Client: A methionine on a helix of XerC, a bacterial tyrosine recombinase, marks the site my 74-residue minibinder is meant to cover.

Target sequence: MMYEDPVHLSRWKSICSIRLKREERNSVKYLTVDGIKAVFEQIDTNTREGRRNLTLLSLMYNLGARVQEMIDLTPSSIRASKPYVIELFGKGAKKRLVPVDDNMMNLLGNYMKEYGLDRPGMDHHPLCFNSWRAKLSNPGITYILHKYASMARIAHPDMVPSTPTPHTFRHSRAMHLLQAGVNLVYIRDLLGHVSVQTTEIYARADSKLKREAIENAYRDIGITEPDVNSWEKDPKLKAFLKGLA

Starting binder: SLEYLRDWLRGMSKEEFVAFLKEQARAAREAGLISEELFRYVMAIRPEDLTPEFREFLIDILEPFFHLILYGND

How do they fit together?

Consultant: The structures and binding effects I describe are all computed predictions, not laboratory measurements. That methionine is the target's M175, and it meets Y4 and L5 in the first of the binder's four helices. Helix 2 lies by the target's L178 and N183 to V185, helix 4 runs across L184, I201 and Y202, and the tail reaches R66 and R170.

Client: What does Q24->I do in the binder's second helix?

Consultant: Predicted binding is greatly reduced. Q24 rests against the target's N183 and L184 and hydrogen-bonds to the L184 backbone. An isoleucine side chain cannot make that bond, which may explain the loss, though the variant has no reliable placement from which to read new contacts. The starting sequence remains the working design.

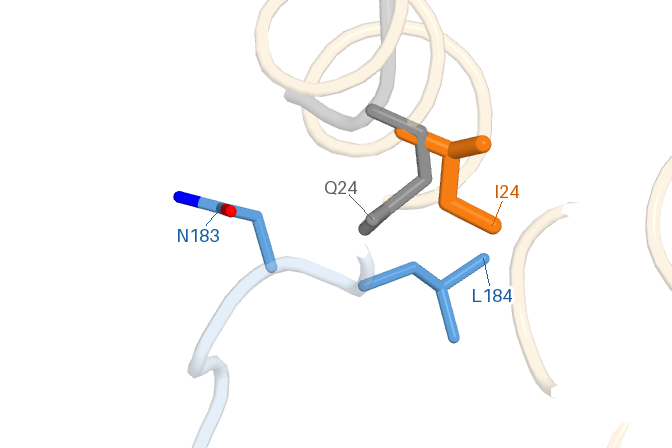
Q24->I is overlaid on the earlier pose, with the old side chain gray, the new one orange and target residues N183 and L184 blue. Throughout, dashed lines are the polar contacts of just the one model drawn; the text goes by what most predictions agree on, which may be fewer bonds.

Client: And L5->F, in helix 1?

Consultant: Predicted affinity is much higher. Leucine contacts the target's M175, while phenylalanine reaches both M175 and L178, so the larger ring probably covers this hydrophobic patch more fully. Nearby, the binder's W8 picks up M175 and Y4 gains a hydrogen bond to the target's H171. The binder's L70 loses its backbone bond to H171, and D74 its salt bridge to R170. This variant becomes the working design.

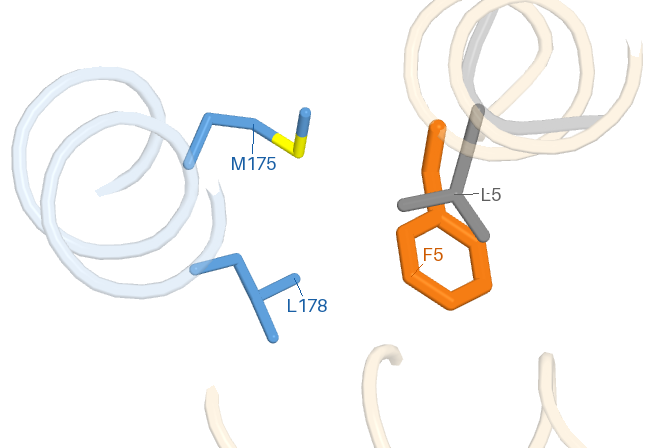
L5->F is shown with target residues M175 and L178.

Client: What about N73->E, in the tail?

Consultant: Predicted binding is essentially unchanged. Asparagine only grazes the target's K91, and glutamate merely brushes K91 and Q197, so the added charge seems to find no firm partner. N73 stays.

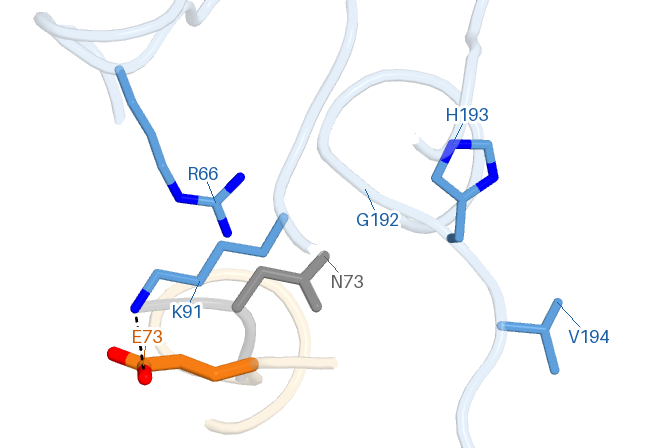
N73->E appears among target residues R66, K91 and H193.

Client: How does F66->V fare, in helix 4?

Consultant: The predicted effect is strongly negative. F66 sits against the target's A174, M175 and L178, whereas valine hardly reaches L184. The binder's Y4 also loses its hold on the target's H171 and M175. Valine is probably too short to fill the space, so the working design keeps F66.

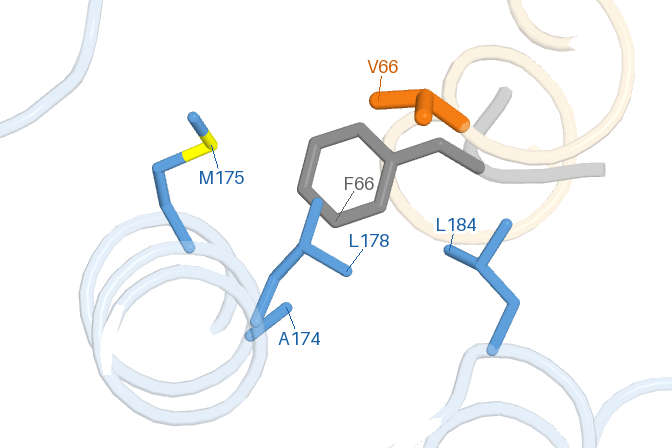
F66->V is drawn with target residues A174, M175, L178 and L184.

Client: And F66->Q at the same position?

Consultant: Predicted affinity is far lower, and the substitution is dropped. The variant cannot be placed with confidence. Glutamine is longer than valine but polar, so together these results suggest that the target's patch around M175 needs both bulk and hydrophobicity.

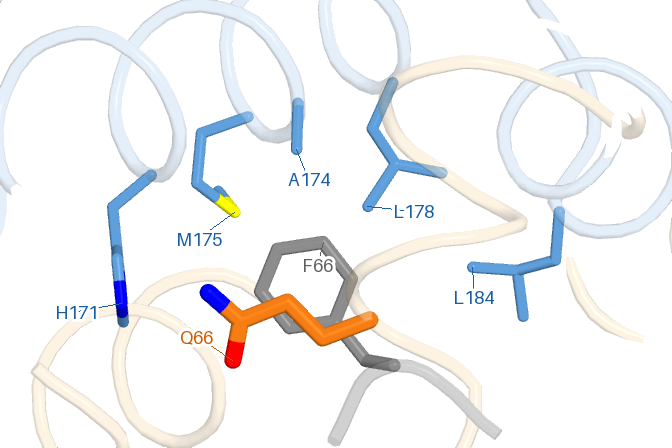
F66->Q is overlaid on the earlier pose beside target residues A174, M175, L178 and L184.

Client: What happens with G72->S, just after helix 4?

Consultant: The predicted effect is about neutral. Glycine skims the target's Q197, and serine settles against H193 instead, while the binder's L33 loses contact with the target's V185. The small side chain seems tolerated without adding much, and G72 remains.

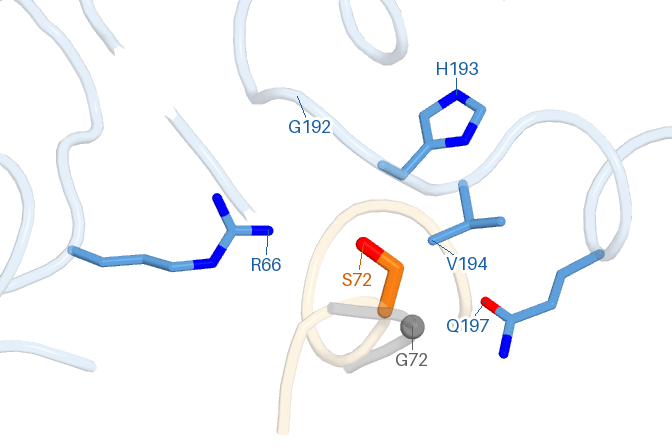
G72->S is shown near target residues G192, H193 and Q197.

Client: Back in helix 1, what does F5->S do?

Consultant: It has a large negative predicted effect. No dependable binding arrangement emerges. A small polar serine presumably cannot replace the ring lying on the target's M175 and L178. The order here, phenylalanine over leucine with serine faring poorly, fits a need for hydrophobic surface. F5 is retained.

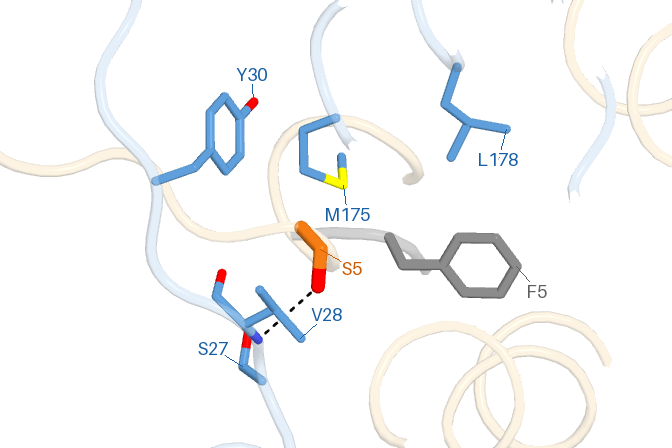
F5->S appears with target residues Y30, M175 and L178.

Client: How about A27->H, in helix 2?

Consultant: Predicted binding is reduced. Alanine fits against the target's N183 and V185. Histidine keeps N183 and hydrogen-bonds to it, but gives up V185. Even with a new salt bridge from the binder's D74 to the target's K94, the close fit of a small side chain may be worth more. A27 stays.

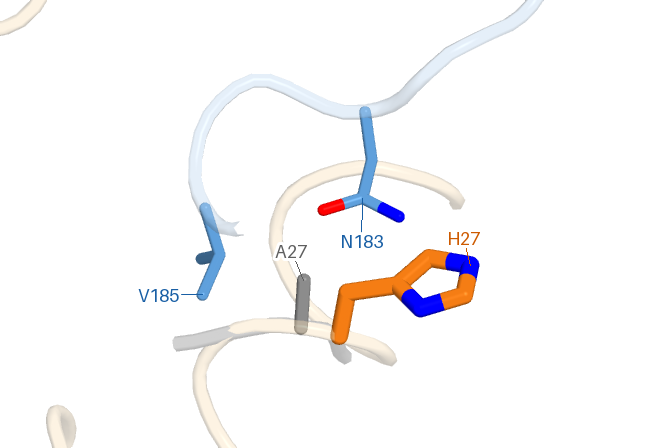
A27->H is drawn beside target residues N183 and V185.

Client: What does N73->L do to the tail?

Consultant: Predicted affinity is lower, so it is not adopted. A faint contact with the target's K91 gives way to a faint one with H193, and the binder's L33 leaves the target's V185. Those changes explain little, although leucine may be ill suited to such charged surroundings.

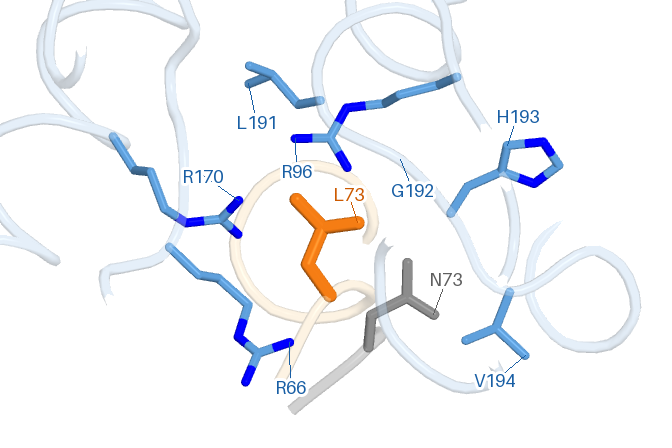
N73->L is shown among target residues R66, R96, R170 and H193.

Client: And F57->E, in helix 4?

Consultant: Predicted affinity is about the same. F57 lies against the target's K208, L209 and E212, while glutamate makes no lasting contact. The binder shifts, and its L33, I34 and P64 part from the target's T198, Y202 and I201, respectively. That suggests these contacts are dispensable, or that the new pose compensates. The working design keeps F57.

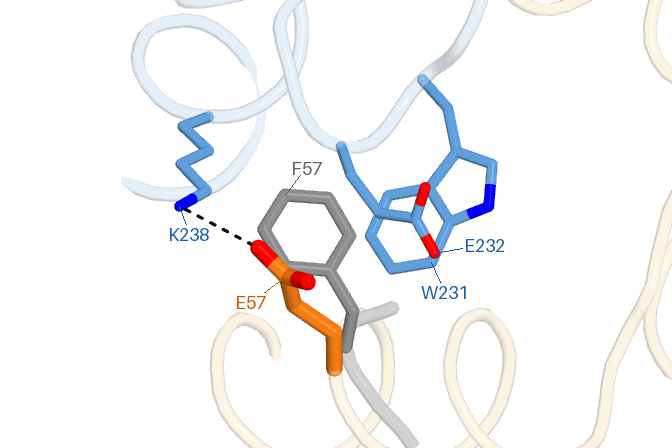
F57->E is shown with the old binder overlaid on the new pose, near target residues W231, E232 and K238.

Client: What about F65->H, farther along that helix?

Consultant: The predicted effect is negative. Phenylalanine contacts the target's I201, Y202 and A205, but histidine finds no stable partner. The pose moves, taking the binder's A28 and L33 off Y202. A more polar ring is probably a poorer match for this hydrophobic surface, and F65 is kept.

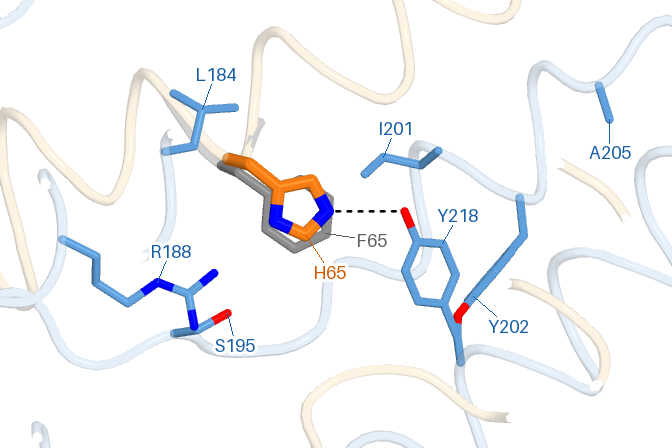
F65->H appears with target residues L184, I201, Y202 and A205.

Client: How does L70->S do, near the end of helix 4?

Consultant: It lowers predicted affinity. L70 leans on the target's H171 and bonds to R170 through its backbone. Serine keeps the H171 contact and adds a hydrogen bond there, but the R170 bond goes, and the binder's I69 loses its own bond to R170 and its contact with L184. Leucine may help seat this end of the helix, and it stays.

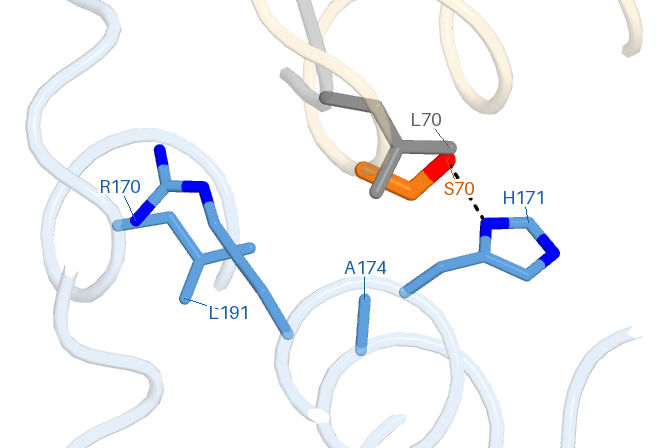
L70->S is drawn with target residues R170, H171, A174 and L191.

Client: And L33->M, in the loop after helix 2?

Consultant: There is no appreciable change in predicted binding. Both side chains touch the target's V185 and Y202, with methionine exchanging T198 for R188, while the binder's F66 slips off the target's L178. It looks like an even trade between hydrophobic residues, and L33 remains.

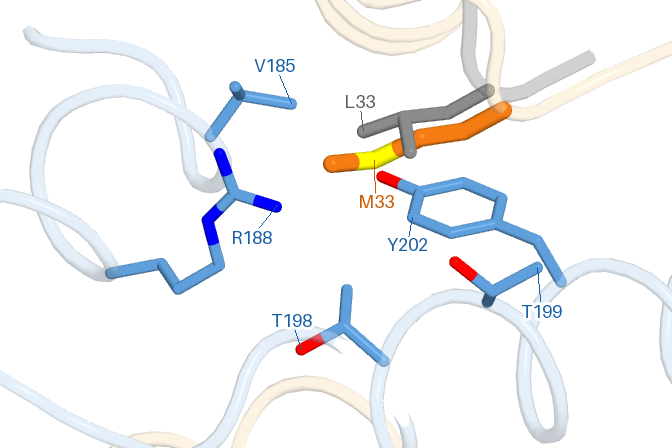
L33->M is shown with target residues V185, R188, T198 and Y202.

Client: What does N73->D give?

Consultant: The predicted effect is roughly neutral. Where asparagine only grazes the target's K91, aspartate forms a salt bridge with R66 and a backbone hydrogen bond to K91. The contacts do not explain the lack of gain, though exposed polar pairs often barely repay the cost of shedding water. It is not carried forward.

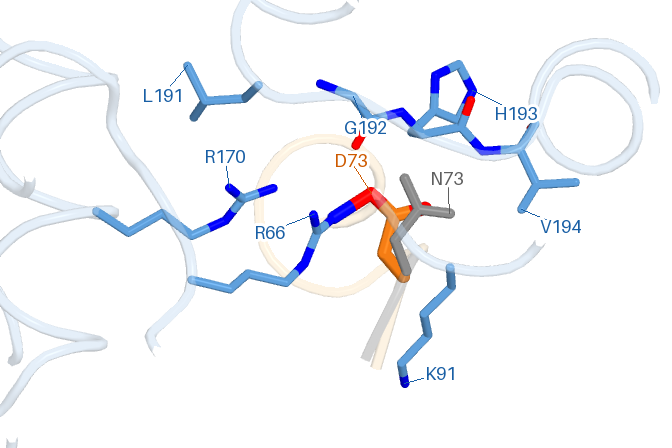
N73->D appears beside target residues R66, K91 and R170.

Client: What about L68->E, in helix 4?

Consultant: Predicted binding is improved. Leucine lies against the target's Q197, T198 and I201, whereas glutamate has no persistent target contact. The binder repositions: its A28 and L33 leave the target's Y202, and its N73 gains a hydrogen bond to the backbone of G192. The benefit therefore seems indirect, perhaps because a charge here favors a different seating. This variant becomes the working design.

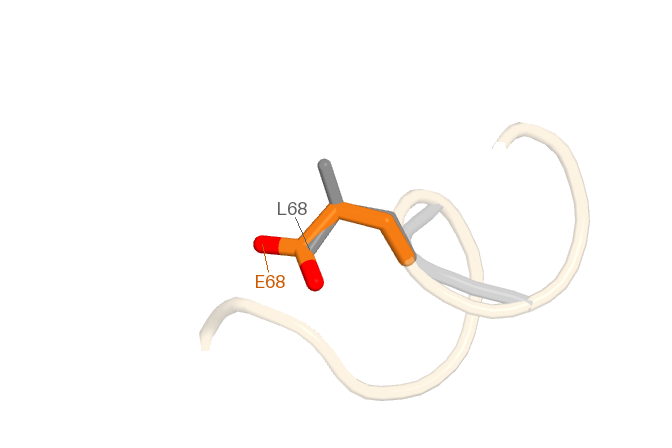
L68->E is shown with the old binder overlaid on the new pose and no target residue near enough to draw.

Client: Which design comes out best overall?

Consultant: The one carrying L5->F/L68->E, with much higher predicted affinity than the start and a confidently modelled interface.

Its sequence: SLEYFRDWLRGMSKEEFVAFLKEQARAAREAGLISEELFRYVMAIRPEDLTPEFREFLIDILEPFFHEILYGND

In this pose, the binder's F65 meets the target's L184, V185 and R188, while helix 3 and F57 lie along the target helix spanning L237 to L244.

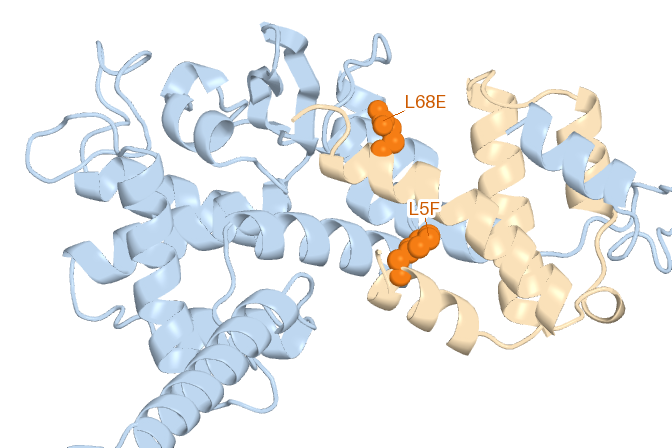
The whole final complex has the target in pale blue, the binder in pale orange and the L5->F/L68->E side chains as orange spheres.

Client: So what does this target want from a binder?

Consultant: The predictions favor large hydrophobic side chains over the target's M175 and its neighbors A174, L178 and L184, particularly phenylalanine at binder positions 5 and 66, with Y4 and W8 alongside. They also favor glutamine at 24, bonding to the target's backbone, a small alanine at 27, phenylalanine at 65 and leucine at 70. Glutamate is preferred to leucine at 68, apparently through the overall pose.

They argue against small or polar replacements at 5 and 66, removing the amide at 24, and trading a close fit for a new hydrogen bond at 27 or 70. Binder positions 33, 57 and 72 tolerate the substitutions tried. Position 73 is best kept polar, although an extra salt bridge there brings no predicted gain.